Substitutions in a minibinder against a Phascolarctobacterium helix-turn-helix protein

A phenylalanine in a loop of the target lay among nonpolar and aromatic side chains of the starting design, a 78-residue minibinder. The target was a helix-turn-helix domain-containing protein from an uncultured Phascolarctobacterium sp., possibly a single domain of it.

Target sequence: MVSEKAAKVGSKIKYIRLVKQMSQREVAEKIGVNQASLSNIECGRSNCTLENLIGLSEALNCHVSDFFVDIDGEKEKSQKEQGLFSLTDFANALLSMKK

Starting binder: SNMSPEERLAKFRSSVAQVKIGLRALKEKKFKYLPPDLLAYYIEIQLEIMEEVAPPGQEAFIEELKKMLAEAKAAVNN

In silico complex, binder last:
Amino acid sequence: MVSEKAAKVGSKIKYIRLVKQMSQREVAEKIGVNQASLSNIECGRSNCTLENLIGLSEALNCHVSDFFVDIDGEKEKSQKEQGLFSLTDFANALLSMKK
Amino acid sequence: SNMSPEERLAKFRSSVAQVKIGLRALKEKKFKYLPPDLLAYYIEIQLEIMEEVAPPGQEAFIEELKKMLAEAKAAVNN
Repeated sequence: MVSEKAAKVGSKIKYIRLVKQMSQREVAEKIGVNQASLSNIECGRSNCTLENLIGLSEALNCHVSDFFVDIDGEKEKSQKEQGLFSLTDFANALLSMKK
Repeated sequence: SNMSPEERLAKFRSSVAQVKIGLRALKEKKFKYLPPDLLAYYIEIQLEIMEEVAPPGQEAFIEELKKMLAEAKAAVNN
């Protein structure tokens, strides 16, 4: 891990991928990287280039800005409370998707 | 789990390139994918990576890039 900010962005990428019910393999193939590289990006171990962020937004059918929105920070919920999924809602959705 | 010297240098060079790309986009007001505050935040990520993996003697270079970011942020707000 070389940056806490990179870890936050990576965590958001993972969150959106899981909400969209896509595997790391699927997304990695769409953006032209191997699965290990995507795994490292999601955990913040690897640098995510602007080209990668653009490719991820296209593969996940979202906006690049979506990767920078805080996920359910208690201090930051007050501004976005009405318009964002909570981490609780995300965790519940993820659990229902497990086989 | 430990990063090799070659991996560290590669990460440093990659992040330098990303800082330069981001600063150019800020200066040219190219915000197709990210608004200026988020583009600045992305550049800050790259600067943090550079600081973690920099070879010795890069401190002044990194500080100059930070200064350029602050100036670019101020110019966008005007």

That phenylalanine, F68, was contacted by binder L34 in a loop and by L38, Y41 and Y42 in helix 2. The rest of helix 2 extended toward the target's N-terminus, while helix 1 met the target from R45 to L50. All structures were computed, and the outcomes were predictions drawn from them, with no binding measured.

Step 1. With N77->D, affinity was estimated to be close to that of the starting design, which remained the current lead. Neither side chain made steady target contact from this position in helix 3, so the added charge apparently had little to act on.

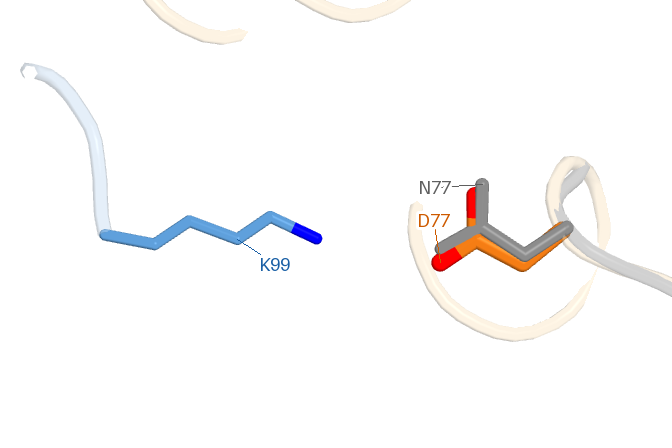
N77->D and target K99, with the old binder laid onto the new pose, the old side chain gray, the new one orange and target residues blue. In every panel, a dashed line is a polar contact in that particular model; the text counts only contacts that most of the models share.

Step 2. L38->I and I45->L, made together in helix 2, were predicted to reduce affinity and were dropped. I38 kept the leucine's contact with target F68 but lost S65. L45 still packed against target K5 and A6 and also reached V9, while binder I49 and E52 left target V2. Both substitutions changed only side-chain branching, suggesting that shape mattered, but their effects could not be separated.

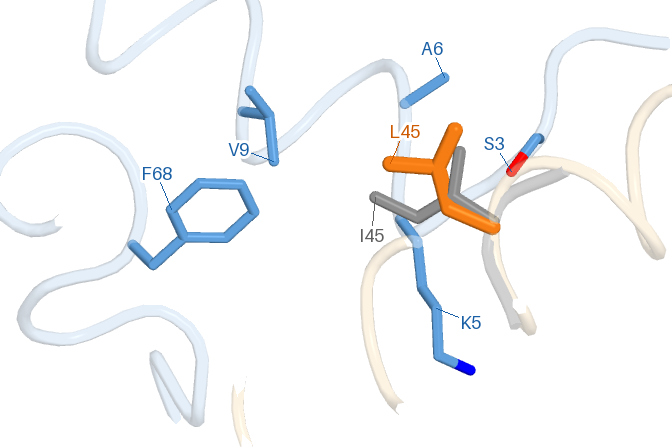
I45->L with target S3, K5, A6, V9 and F68.

Step 3. Q18->N was predicted to destabilize binding and was not kept. In helix 1, Q18 had rested against target T49 and hydrogen-bonded to the L50 backbone. Asparagine, one methylene shorter, kept only the T49 contact, and hydrogen bonds around target N47 rearranged. The amide probably needed the longer side chain to reach the backbone.

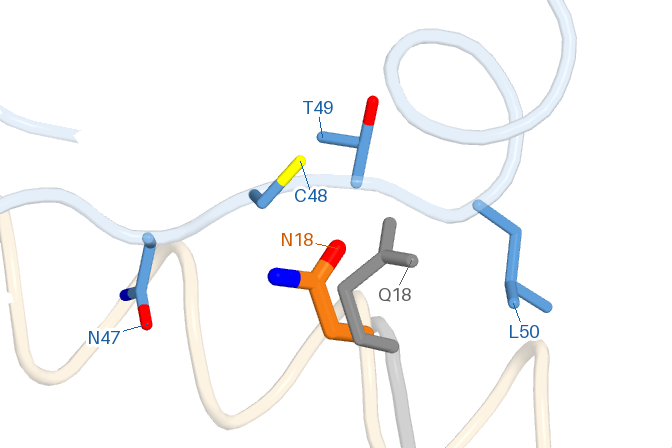
Q18->N with target N47, C48, T49 and L50.

Step 4. The K11->M variant's affinity was estimated to be far higher than that of the current lead, which it replaced. From helix 1, lysine had hydrogen-bonded to the backbone of target R45, whereas methionine packed against A6, R45, S46 and N47. A flexible, uncharged side chain probably settled against this loop more easily than a positive one beside an arginine. The pose also shifted: binder E7 formed a salt bridge with target R45, M3 met target V2 and S14 packed against target N47, while Y33, L34 and Y41 gave up some contacts.

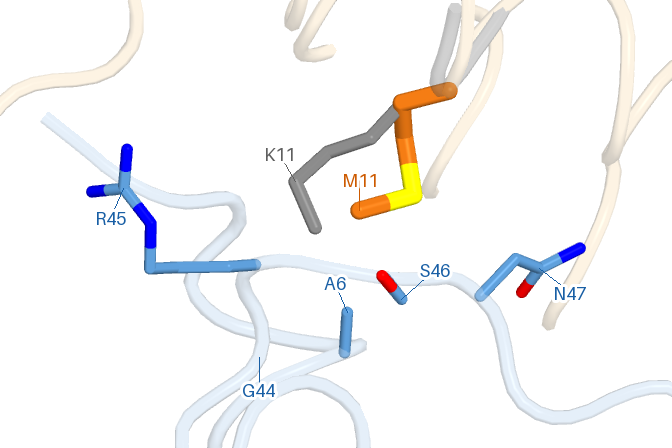
K11->M with target A6, G44, R45, S46 and N47, the old binder laid onto the new pose.

Step 5. N77->D, repeated on the new lead, was classed as affinity-neutral in the prediction and was not adopted. The position again lacked steady target contact. Binder I45 picked up target V9, with no evident benefit.

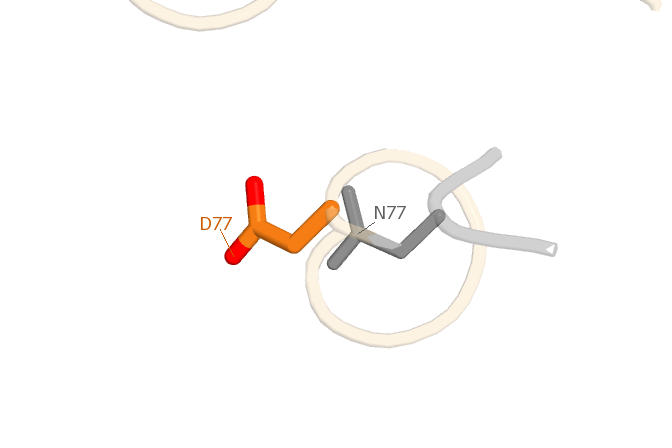
N77->D, with no target residue near enough to be drawn.

Step 6. For L38->D, the computed verdict was neutral for binding, and the lead was unchanged. In the current pose, L38 packed against target S65, and aspartate only grazed S65 and F68. Tolerance of a charge suggested that the leucine contributed little hydrophobic burial in this pose.

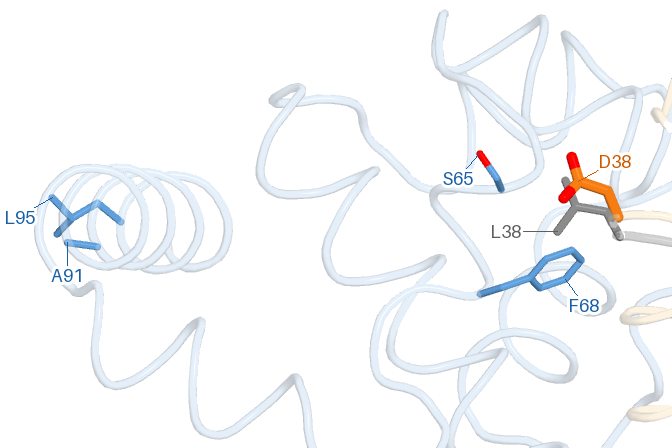
L38->D with target S65, F68, A91 and L95.

Step 7. S15->G left estimated affinity near that of the current lead and was not retained. Serine and glycine both made only marginal contact with target N47 from helix 1, so there was apparently little interaction to lose.

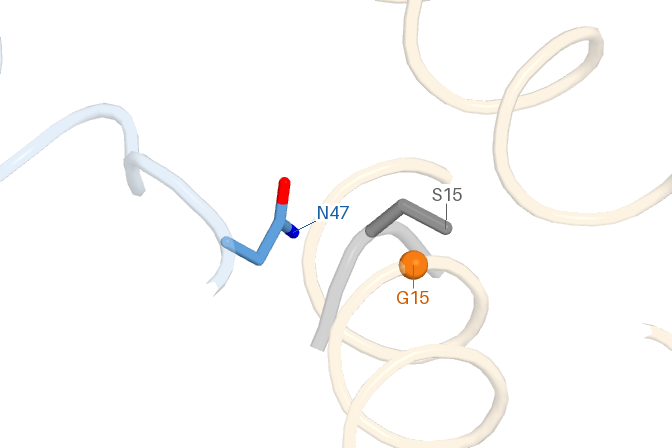
S15->G with target N47.

Step 8. Y41->F with I49->H, both in helix 2, was predicted to reduce affinity sharply and was discarded. F41 kept target F68 and I71 and added K5 but, lacking the hydroxyl, lost the hydrogen bond to D72. The more polar H49 lay against target V2 and N47, where isoleucine had covered K5 and A6. The pose shifted, breaking the salt bridge from binder E7 to target R45 and the contact of M11 with target N47. Either substitution, or both, could have been responsible.

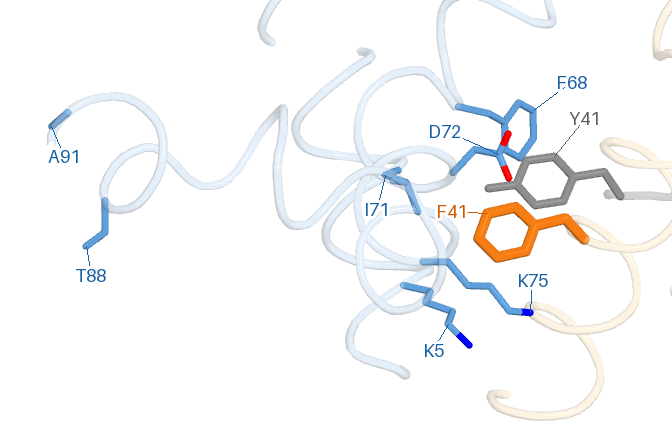
Y41->F with nearby target residues, including K5, F68, I71 and D72.

Step 9. E7->Q was modelled as neutral for binding, and the lead stood. The glutamate in helix 1 had formed a salt bridge with target R45, which the uncharged glutamine only brushed. That ion pair therefore seemed dispensable, as is common where water competes for both partners.

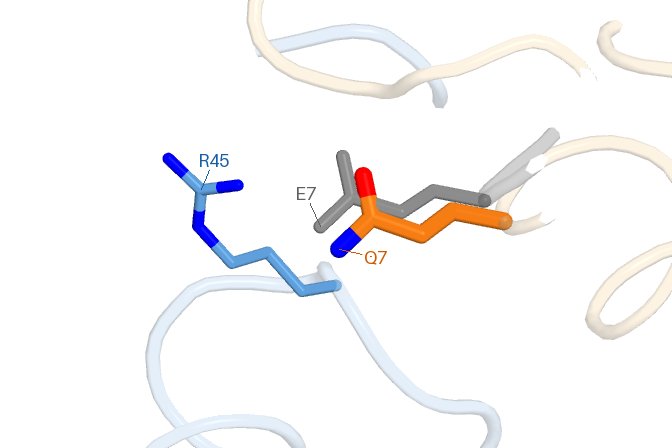
E7->Q with target R45.

Step 10. Combining L38->D and N77->D gave an estimated affinity similar to that of the current lead, and neither was carried forward. D38 again skimmed target S65 and F68, and D77 had no steady partner. Binder I45 gained target V9, while L39 lost target L50. The result matched those of the single substitutions.

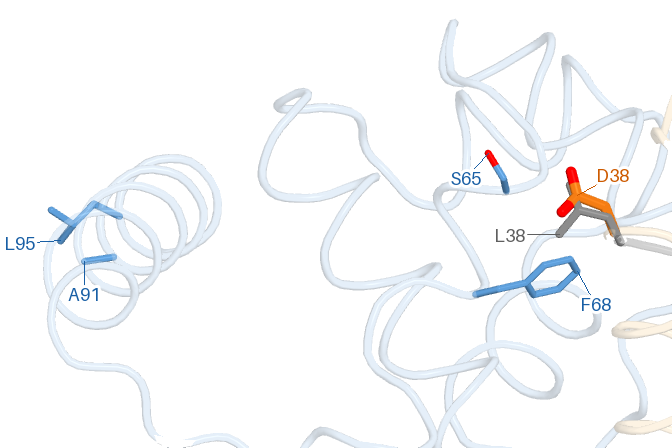
L38->D with target S65, F68, A91 and L95.

Step 11. Q18->E with L39->A was predicted to be affinity-reducing and was set aside. E18 preserved the contact with target T49 and the hydrogen bond to the L50 backbone. In helix 2, the small A39 no longer reached target L50, and binder Y42 lost its hydrogen bond to the backbone of target C48. Lost packing and a new charge near the interface were both plausible costs, and this step did not distinguish them.

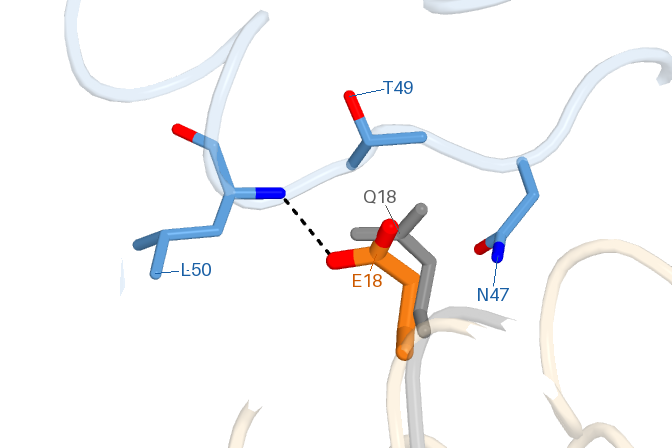
Q18->E with target N47, T49 and L50.

Step 12. S14->L with E52->Y was computed to be neutral for binding and was not kept. In helix 1, L14 gave up the serine's hydrogen bond to target N47 but packed against N47 and T49. In helix 2, E52 had hydrogen-bonded to target S3 and the backbone of E4 and K5, while lying near the like charge of E4. Y52 instead rested on target V2, and the pose shifted. New packing and relief of repulsion may have offset the lost hydrogen bonds.

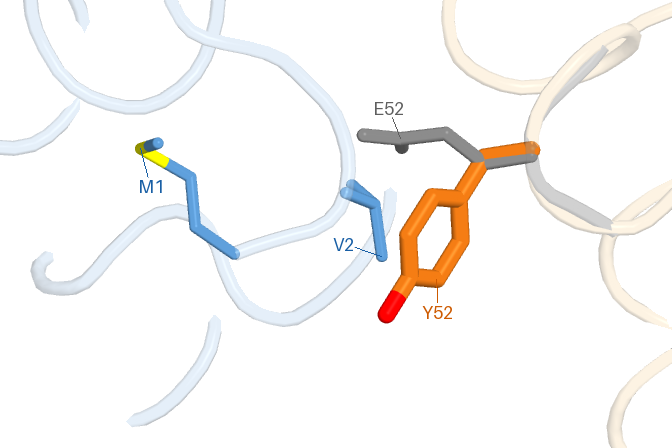
E52->Y with target M1 and V2, the old binder laid onto the new pose.

Step 13. The Y42->V variant's affinity was estimated to be far lower than that of the current lead, and it was dropped. From helix 2, tyrosine had packed against target L50, L53 and F68 and hydrogen-bonded to the backbone of C48 and L50. With valine, the binder could not be placed reliably, so its contacts were uncertain. The small branched side chain probably could not fill the space occupied by the ring.

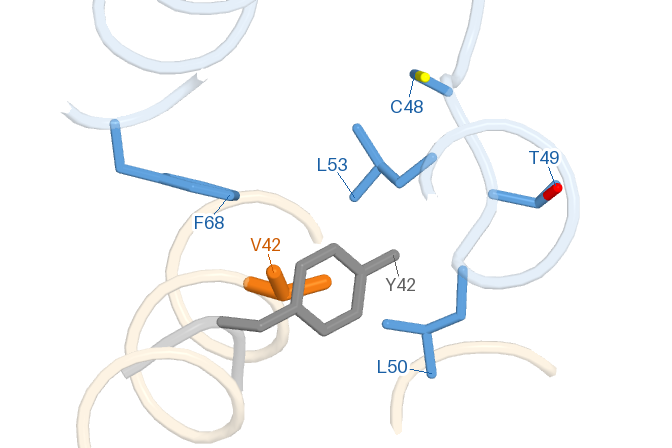
Y42->V with target C48, T49, L50, L53 and F68.

Step 14. S15->L was predicted to be affinity-neutral, leaving the lead in place. Leucine packed against target N47, which serine had scarcely reached, and binder M3 gained target R45. Since glycine had fared similarly, side-chain size at position 15 seemed to matter little.

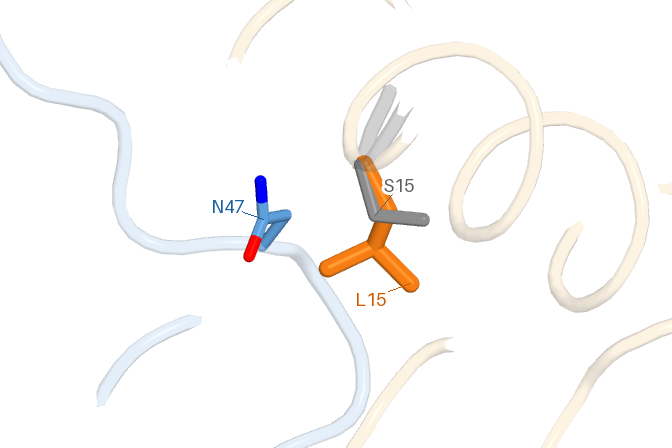
S15->L with target N47.

Step 15. L34->D was modelled as destabilizing for binding and was not adopted. From the loop before helix 2, leucine had covered target L50 and V64, whereas aspartate made no steady contact. A carboxylate was probably a poor match for these nonpolar side chains.

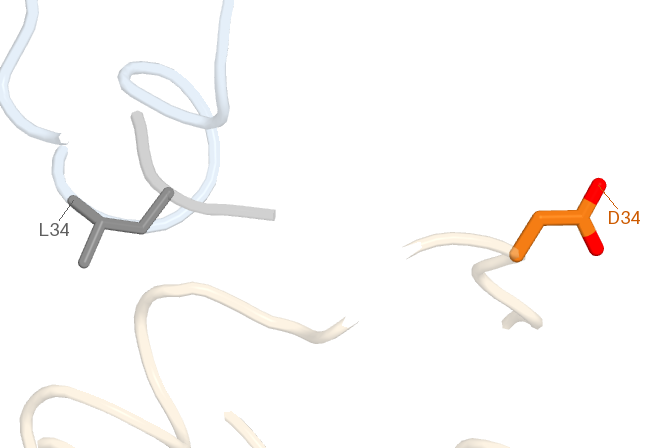
L34->D with the old binder laid onto the new pose and no target residue near enough to be drawn.

Step 16. With E48->N, estimated affinity stayed about level with the current lead, which was retained. In helix 2, glutamate had formed a salt bridge with target K5 but also lay near the negative D72. Asparagine still packed against K5 and removed both the attraction and the repulsion, which may have roughly cancelled.

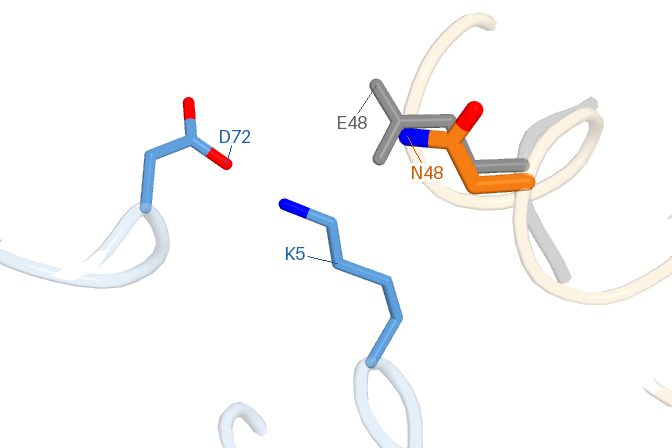
E48->N with target K5 and D72.

Step 17. L38->D with Y42->W was predicted to enhance affinity, and this variant became the lead. W42 lost the tyrosine's backbone hydrogen bonds and its contact with target L50, but kept L53 and F68 and packed against V9 and C48. D38 now hydrogen-bonded to target S65 and lay against F68. Binder L34 also gained those residues, while L39 lost target L50. Because L38->D alone had been predicted neutral, the larger ring probably contributed, although Y42->W was never tried alone and the two may have cooperated.

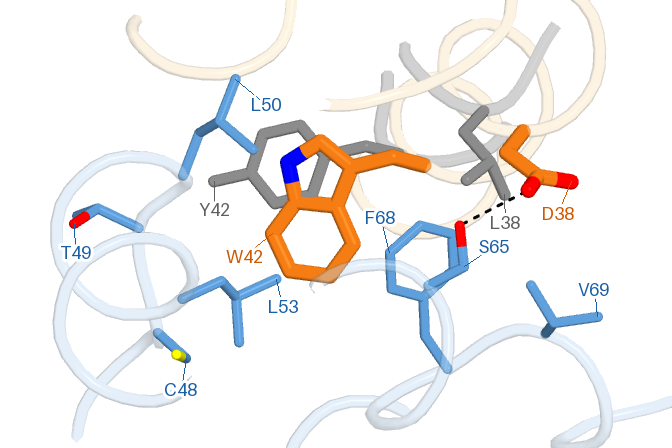
Y42->W and L38->D with target C48, T49, L50, L53, S65, F68 and V69.

This variant, carrying K11->M, L38->D and Y42->W, was the best overall. Its interface was modelled with confidence, and its predicted affinity was far above that of the starting design.

Final binder: SNMSPEERLAMFRSSVAQVKIGLRALKEKKFKYLPPDDLAYWIEIQLEIMEEVAPPGQEAFIEELKKMLAEAKAAVNN

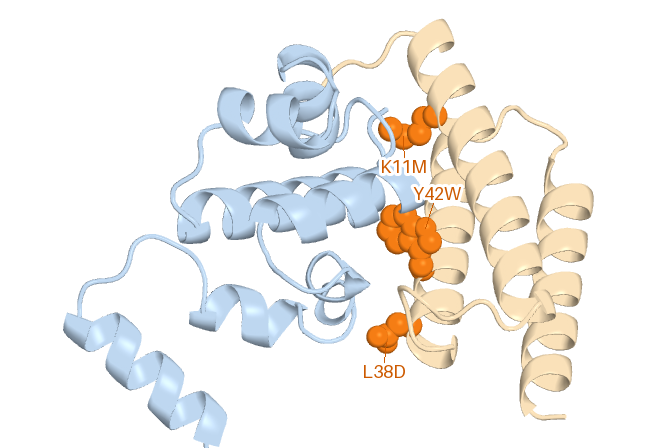
The final complex, with the target pale blue, the binder pale orange and side chains that differ from the start shown as orange spheres.

The predictions favored a large aromatic residue at binder position 42, against target V9, C48, L53 and F68, and methionine at 11, against target A6 and the R45 to N47 loop. They also favored a nonpolar residue at 34, near target V64, and a side chain at 18 long enough to hydrogen-bond to the backbone of target L50. Binder L39, Y41, I45 and I49 appeared worth keeping, although each was changed only within a pair. Positions 7, 15, 48 and 77 tolerated the substitutions tried, as did 14 and 52 together, and 38 accepted aspartate. The salt bridges to target R45 and K5 from binder 7 and 48 each appeared optional. The predictions argued against a small residue at binder position 42, a return to lysine at 11, a shortened side chain at 18 and a negative charge at 34.